Substitutions in a minibinder against a gamma carbonic anhydrase family protein

The target is a gamma carbonic anhydrase family protein from Arthrobacter sp. ISL-30.

Target sequence: MSNHSPGPWVAPNATVVGPGSSIWYGAVARADLAPIRVGNGSNIQDNCVLHSDPNFPLTIGNNTTLGHGAICHGSTIGHGVLVGMGAVVLNGSTIGDGSLIAAGTVVLEGTAIPPLSLVAGVPGKVIRSVSDAEAKALLDNARTYTALARRHQINEFAHLERPDSQPVTGSSPYQTSSSE

Starting binder sequence: GLARLRAAAARLLEKYGGSRDPHTRMDVAYLREAYDNNEDPEDMFEFSIIFAASMFGDEETLREALS

Computed backbone of the complex, before any changes:
């Protein structure tokens, strides 16, 4: 056994994220107790929290949007879903495809939400159905976020992210260094 | 009615539609298109409002739209 100096513990991140998906600023995916899987073309917006518990893996389908600060915990979230800003989806619940979980909703543990459901409140209740046209709008929104994430990947906004950046040593306008 | 929905949409667009944040602009885009085109089916117009209010956490507007 090698000597071990006390140092920071950095949690491993066993979250699997499919193509076209994005995880945004400040979002946390903590898969230390059970797996987390995010499908294709989904967006996990700013400050979202994804977590799982033993026997409660978290699965998020394709083309699904989690609005700012949403918390999804040990649940199964389908395809083309919108989880609104600040909504909470708790262990063992299922959110059927094409559903909209309105902002601030709390979906209690073990709740089964059918496909194409509009859900609101604390506790979350199905208020009405979501039509096929409405579900298509949720898919289109997810595709818009996929396009936005790609714009970031090609550094389209890099100048906006650096107007008052920390000082960089040197007077050169470029940062290519022979040392690294 | 439609007048109430248009007032709710106008409120959301006034609060969020002028944002310089690209994420906010994208979140209102569906509502702005429906509002500017005078989208007629109340189901889709109502949905646009619920959608945008859910993306912004505008609980007051959301509650009105769901009532």
């Amino acid at each position: 056994m090698s000597n071990h100096s006390p140092g920071p513990w950095v949690a491993p991140n066993a979250t699997v994220v499919g193509p076209g998906s994005s995880i945004w600023y400040g979002a946390v995916a903590r898969a230390d107790l059970a797996p987390i899987r995010v499908g294709n073309g989904s967006n996990i917006q700013d400050n979202c929290v994804l977590h799982s518990d033993p026997n409660f893996p978290l699965t998020i389908g394709n083309n699904t949007t989690l609005g700012h600060g949403a918390i999804c915990h040990g649940s199964t979230i389908g395809h083309g879903v919108l989880v609104g800003m600040g909504a909470v989806v708790l262990n063992g619940s299922t959110i059927g495809d094409g559903s909209l979980i309105a902002a601030g909703t709390v979906v209690l543990e073990g709740t089964a939400i059918p496909p194409l459901s509009l859900v609101a409140g604390v506790p979350g209740k199905v208020i009405r159905s979501v039509s096929d046209a409405e579900a298509k709008a949720l898919l289109d929104n997810a595709r818009t976020y996929t396009a936005l994430a790609r714009r970031h990947q090609i550094n389209e906004f890099a100048h906006l992210e650096r107007p008052d950046s920390q000082p960089v040593t040197g007077s050169s306008p470029y940062q290519t260094s022979s040392s690294e | 009615g439609l007048a109430r929905l248009r007032a709710a949409a106008a409120r959301l667009l006034e609060k969020y539609g002028g944002s310089r944040d690209p994420h906010t602009r994208m979140d209102v885009a569906y509502l702005r298109e429906a509002y500017d085109n005078n989208e007629d089916p109340e189901d889709m117009f109502e949905f646009s409002i619920i959608f945008a209010a859910s993306m912004f956490g505008d609980e007051e507007t959301l509650r009105e739209a769901l009532s």

All structures and outcomes here come from computation, and none has been measured.

1. What do you think: does changing the binder's leucine 62 to lysine push affinity up or down? Down, the prediction says. Leu62, in helix 4, rests against the target's Ala102 and Ala103, whereas the mutant cannot be placed reliably on the target. Alanine methyl groups offer nothing to a positive charge, which probably explains the preference for leucine. The starting design remains the template, the best design so far and the one on which the next mutant is built.

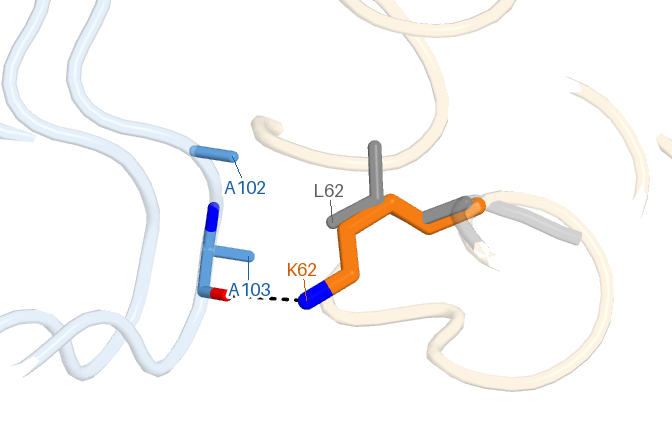
Leucine 62 to lysine, with the old side chain in gray, the new one in orange, and the target's Ala102 and Ala103 in blue. Only one of the repeated predictions is pictured each time, with dashes for its possible hydrogen bonds; only those that persist from model to model count as bonds in the text.

2. How would you judge the effect of methionine 55 to asparagine? Predicted affinity decreases, so the template stays. Met55, in helix 3 of the binder, lies against the target's Thr65, Leu82 and Tyr145. The mutant's contacts are too uncertain to read, but a short, polar amide seems a poor replacement for a long, greasy side chain on this surface.

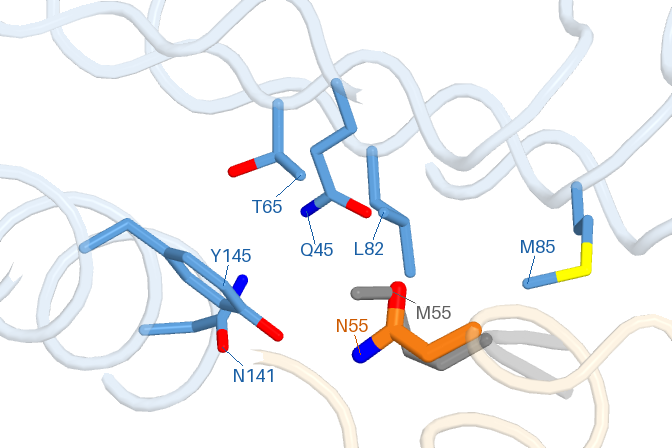
Methionine 55 to asparagine, among target residues including Thr65, Leu82 and Tyr145.

3. Is histidine 23 to glutamine tolerated without loss of affinity? Yes, and the computed affinity even improves. His23, in helix 2 of the binder, touches the target's Trp24 and Leu148, while Gln23 in this model leans on the target's Tyr145. A flexible amide may fit here more easily than a ring, though the exchange of contacts alone does not explain the gain. This mutant becomes the template.

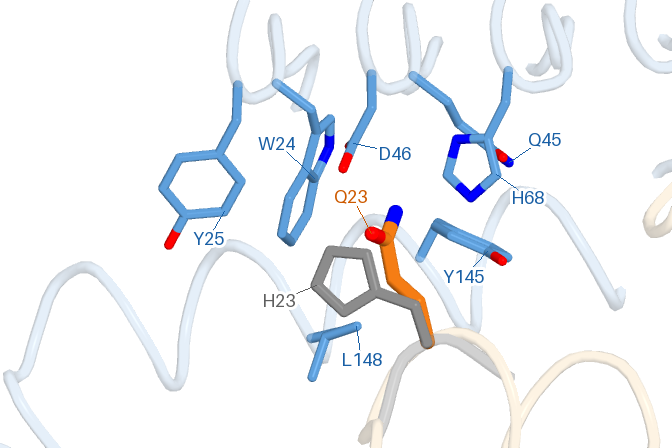
Histidine 23 to glutamine, with target residues including Trp24, Asp46, His68, Tyr145 and Leu148.

4. Is glycine 57 to leucine likely to strengthen binding? No, it is predicted to weaken it greatly. Gly57 sits in a binder loop and only grazes the target's Met85 and Ala103, and with leucine there no dependable complex emerges. The loop may need a backbone shape that glycine adopts easily, or there may be no room for a side chain. The template keeps its glycine.

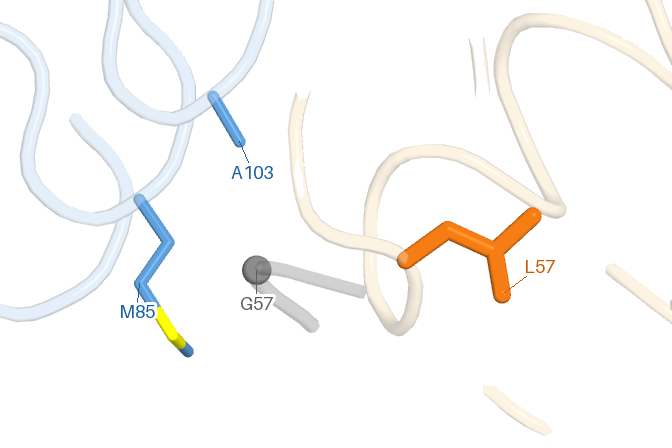
Glycine 57 to leucine, laid onto the template's pose beside the target's Met85 and Ala103.

5. Suppose someone claims that serine 54 to arginine would impair recognition of the target. True? True in the prediction, and severely so. Ser54, in helix 3 of the binder, touches the target's Ala102, makes a backbone-to-backbone hydrogen bond with its Met85, and also hydrogen-bonds to the backbone of its Ala103. The mutant has no trustworthy placement. So close an approach of the two chains probably leaves no space for arginine, and serine stays.

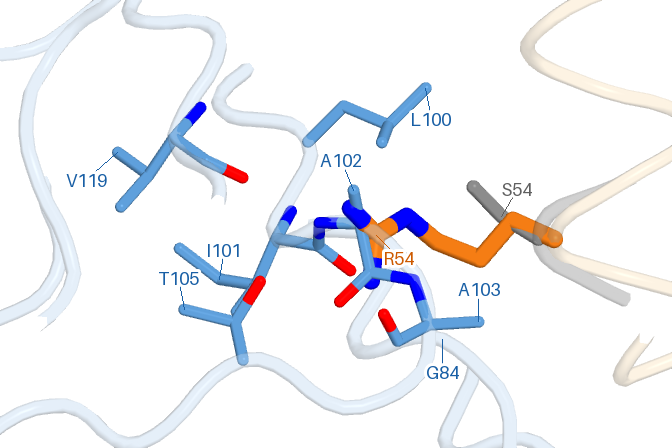
Serine 54 to arginine, overlaid on the template's pose near target residues including Gly84, Ala102 and Ala103.

6. What does tyrosine 30 to lysine do to the interaction? It tightens the modelled interaction. Tyr30, in helix 2 of the binder, merely brushes the target's Ala137. Lys30 forms hydrogen bonds with the target's Asn141 and Thr144 and also lies against that threonine. Its flexible chain brings an amino group to two polar side chains that can accept hydrogen bonds, a plausible source of the gain. Lys30 joins Gln23 in the template.

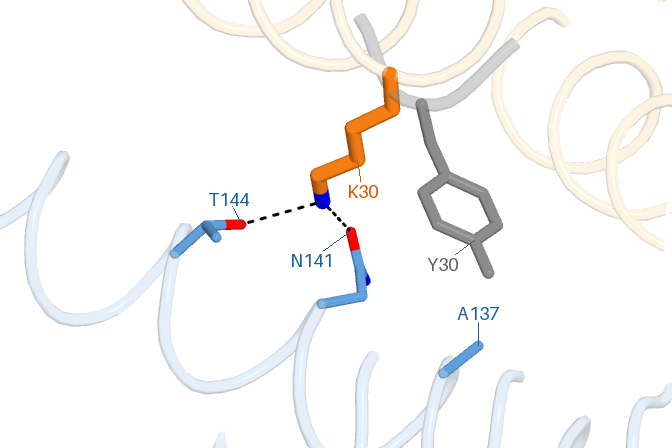
Tyrosine 30 to lysine, with the target's Ala137, Asn141 and Thr144.

7. Which way would you expect methionine 26 to lysine to move affinity? Neither way, as far as the prediction can tell. Met26, in helix 2 of the binder, contacts the target's Thr144, Tyr145 and Leu148, and Lys26 keeps only the threonine. The binder's Gln23 also loses contacts it has in the current template, with the target's Trp24, His68 and Leu148, while the binder's Ser54 gains packing against the target's Ala102 and Ala103. These shifts may offset one another, and lysine's unbranched chain may partly stand in for methionine. The template is unchanged.

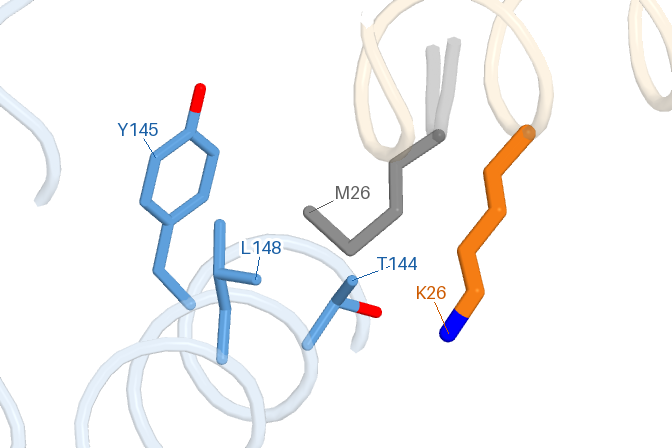
Methionine 26 to lysine, with the target's Thr144, Tyr145 and Leu148.

8. What is your assessment of methionine 55 to glutamine? Computed affinity decreases, and methionine stays. Gln55 still touches the target's Leu82, but it loses Thr65 and trades packing against Tyr145 for a hydrogen bond. Elsewhere, the binder's Ser54 gains contact with the target's Ala102 and Ala103, and the binder's Gln23 leaves the target's Trp24. Since asparagine also fares worse, position 55 appears to favor nonpolar packing, even when an amide finds a partner.

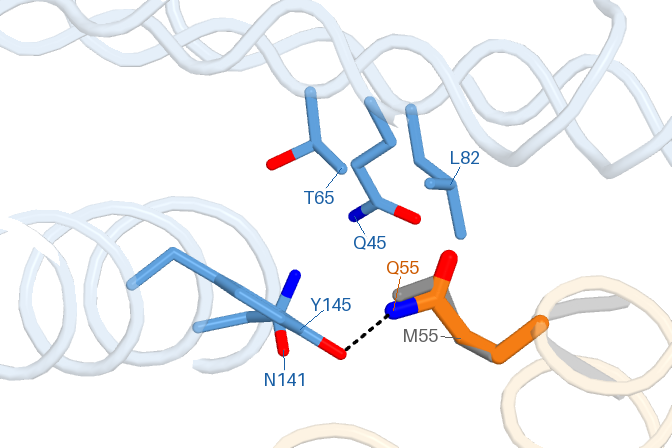
Methionine 55 to glutamine, with target residues including Thr65, Leu82 and Tyr145.

9. Can the binder take glutamine 23 to glutamate without losing affinity? Yes, predicted affinity is about the same. In the template, Gln23 lies against the target's Trp24, Tyr145 and Leu148 and hydrogen-bonds to its Asp46 and His68. Glu23 keeps the His68 bond and the Tyr145 packing and adds a hydrogen bond to Tyr145, but gives up the other contacts and puts a negative charge near Asp46. The new bond may compensate for those costs. With no clear gain, Gln23 remains.

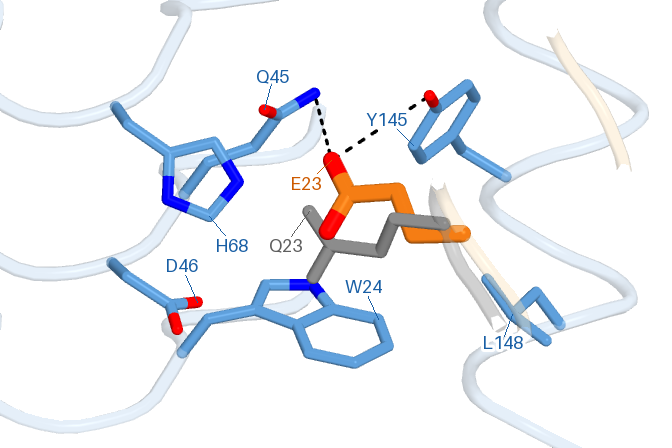
Glutamine 23 to glutamate, with target residues including Trp24, Asp46, His68 and Tyr145.

10. Would you expect phenylalanine 47 to glutamine to strengthen binding? No, modelled binding is far weaker. Phe47, in helix 3 of the binder, sets its ring against the target's Leu100, Glu134 and Leu138, and the mutant yields no reliable arrangement. A polar amide presumably cannot replace a broad hydrophobic face against two leucines. The template stands.

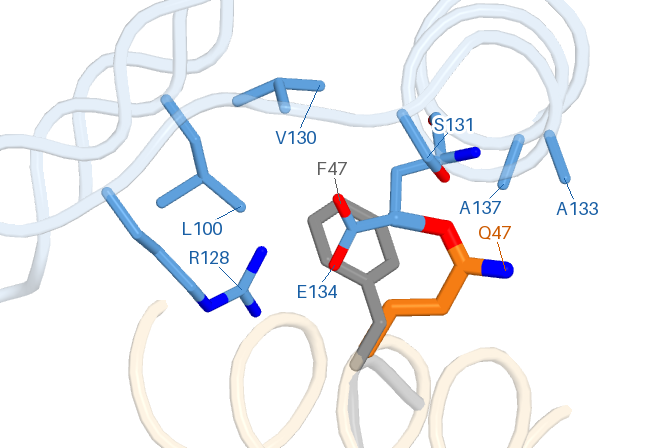
Phenylalanine 47 to glutamine, with target residues including Leu100, Glu134 and Ala137.

11. Is it true that methionine 26 to isoleucine would impair recognition? True, predicted recognition suffers badly. The binder's Met26 spans the target's Thr144, Tyr145 and Leu148, but where the isoleucine mutant would sit is unclear. Lysine is tolerated here, so shape seems to matter more than hydrophobicity. Isoleucine branches next to the backbone, which shortens its reach and may crowd the helix against the target. Methionine is kept.

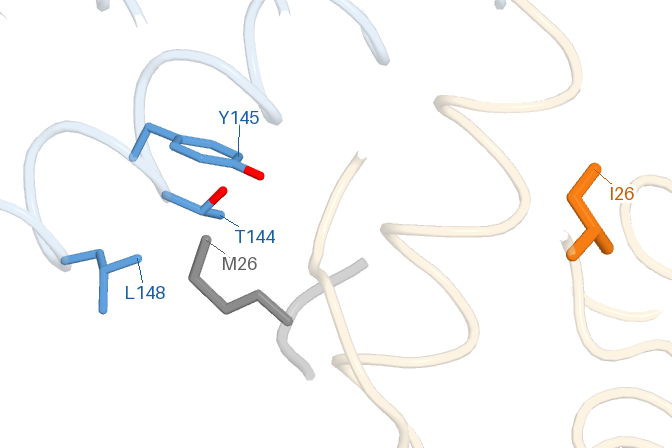
Methionine 26 to isoleucine, laid onto the template's pose with the target's Thr144, Tyr145 and Leu148.

12. Can you say what phenylalanine 47 to valine does to the interaction? It loosens the computed interaction a great deal. The template's ring reaches the target's Leu100, Glu134 and Leu138, while the mutant gives no convincing complex. Valine is nonpolar but much smaller, which suggests that this position needs size as well as hydrophobic character. The binder keeps Phe47.

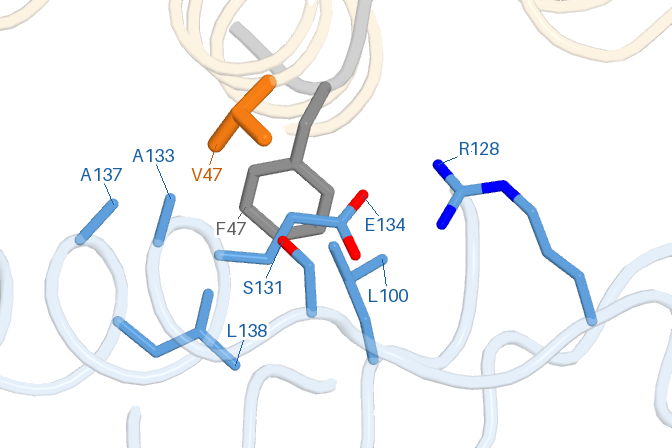
Phenylalanine 47 to valine, with target residues including Leu100, Glu134 and Leu138.

13. In your opinion, does phenylalanine 51 to isoleucine send affinity up or down? Up, and by a large predicted margin. Phe51, in helix 3 of the binder, meets the target's Leu82, Leu138 and Asn141. Ile51 keeps both leucines and touches Ala137 in place of the polar Asn141. The binder's Phe47 now also reaches Ala137, and its Asp27 gains packing against the target's Tyr145 as its Met55 loses that contact. The more compact side chain may let the helices seat better against the target. Ile51 is carried into the template.

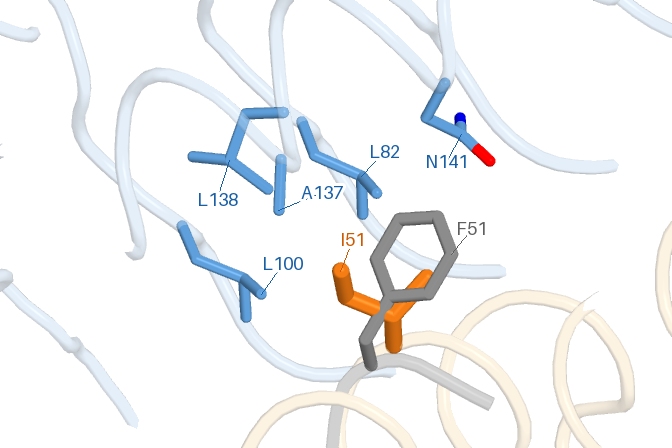
Phenylalanine 51 to isoleucine, with the target's Leu82, Leu100, Ala137, Leu138 and Asn141.

14. How would you rate the effect of aspartate 43 to asparagine? There is no discernible effect on predicted affinity. At this position in helix 3 of the binder, either side chain only skims the target's Glu134. Removing a negative charge near a glutamate might sound helpful, but the contact is probably too marginal to matter. The template retains Asp43.

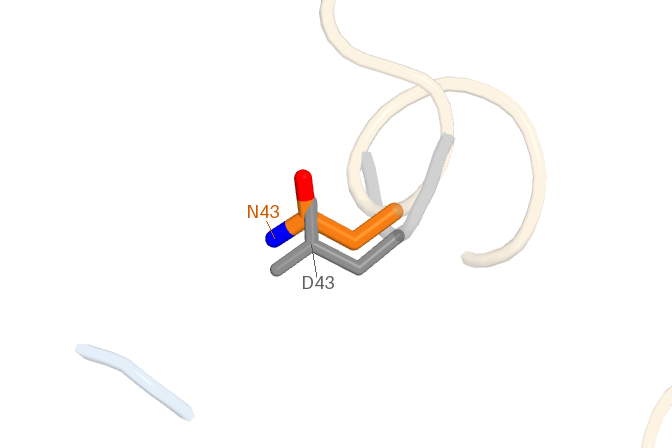
Aspartate 43 to asparagine, with no target residue near enough to be drawn.

15. Is phenylalanine 47 to arginine tolerated? No, predicted affinity falls sharply. In the current template, Phe47 nestles among the target's Leu100, Leu118, Glu134, Ala137 and Leu138, and the mutant's position cannot be established. Arginine has length and could in principle pair with Glu134, but its charge probably suits this mostly nonpolar pocket poorly. Taken with glutamine and valine, it points to a need for a large hydrophobic side chain, and phenylalanine stays.

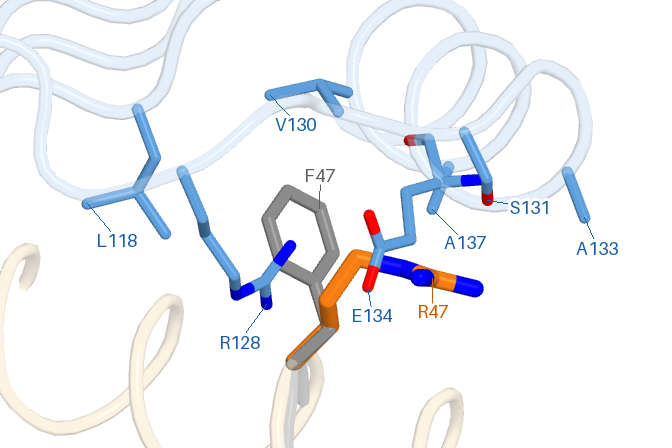
Phenylalanine 47 to arginine, overlaid on the template's pose with target residues including Leu118, Arg128, Glu134 and Ala137.

16. Aspartate 27 to glutamine would impair recognition: true or not? Not true, modelled recognition stays steady. Asp27, in helix 2 of the binder, both touches and hydrogen-bonds to the target's Tyr145. Gln27 loses the packing, keeps the bond and adds another to the target's Asn141. Meanwhile the binder's Lys30 loses its bonds to the target's Asn141 and Thr144, and the binder's Gln23 loses its bond to the target's His68. A local gain seems to be paid for by the neighbors, and the substitution is not carried forward.

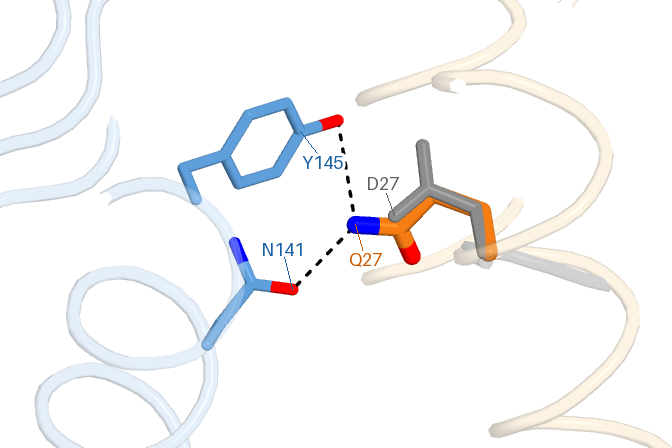
Aspartate 27 to glutamine, with the target's Asn141 and Tyr145.

The best design overall is mutant 13, which combines histidine 23 to glutamine, tyrosine 30 to lysine and phenylalanine 51 to isoleucine. It is predicted to bind far better than the starting design, and its interface is modelled with confidence.

Final binder sequence: GLARLRAAAARLLEKYGGSRDPQTRMDVAKLREAYDNNEDPEDMFEFSIIIAASMFGDEETLREALS

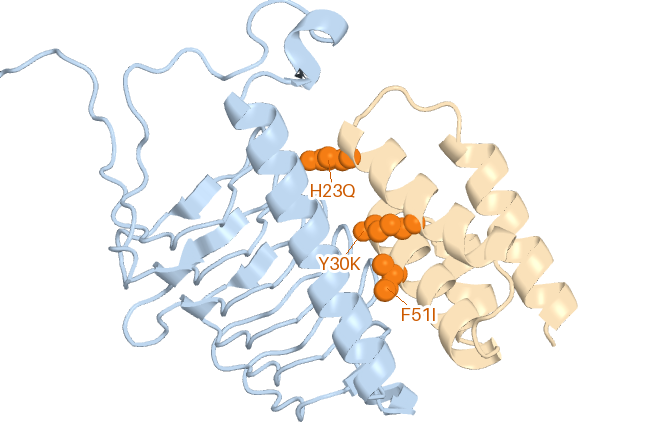
The whole final complex, with the target in pale blue, the binder in pale orange, and the binder's substituted Gln23, Lys30 and Ile51 side chains as orange spheres.

What, then, does this target want from a binder? The predictions favor a hydrophobic face on helix 3, set against the target's Leu82, Leu100, Ala137 and Leu138. That means a large nonpolar side chain such as phenylalanine at binder position 47, the more compact isoleucine at 51, and methionine in preference to an amide at 55. Where the binder approaches the target's Met85, Ala102 and Ala103, they favor keeping the small serine at 54, glycine at 57 and the nonpolar leucine at 62.

On helix 2, the predictions favor flexible side chains and hydrogen bonding: glutamine or glutamate at 23 near the target's His68 and Tyr145, lysine at 30 reaching its Asn141 and Thr144, and a long, unbranched residue at 26. Binder position 27 accepts aspartate or glutamine, and the peripheral position 43 accepts aspartate or asparagine. The models argue against small, polar or charged replacements at 47, amides at 55, bulk at 54 or 57, lysine at 62, and branching next to the backbone at 26.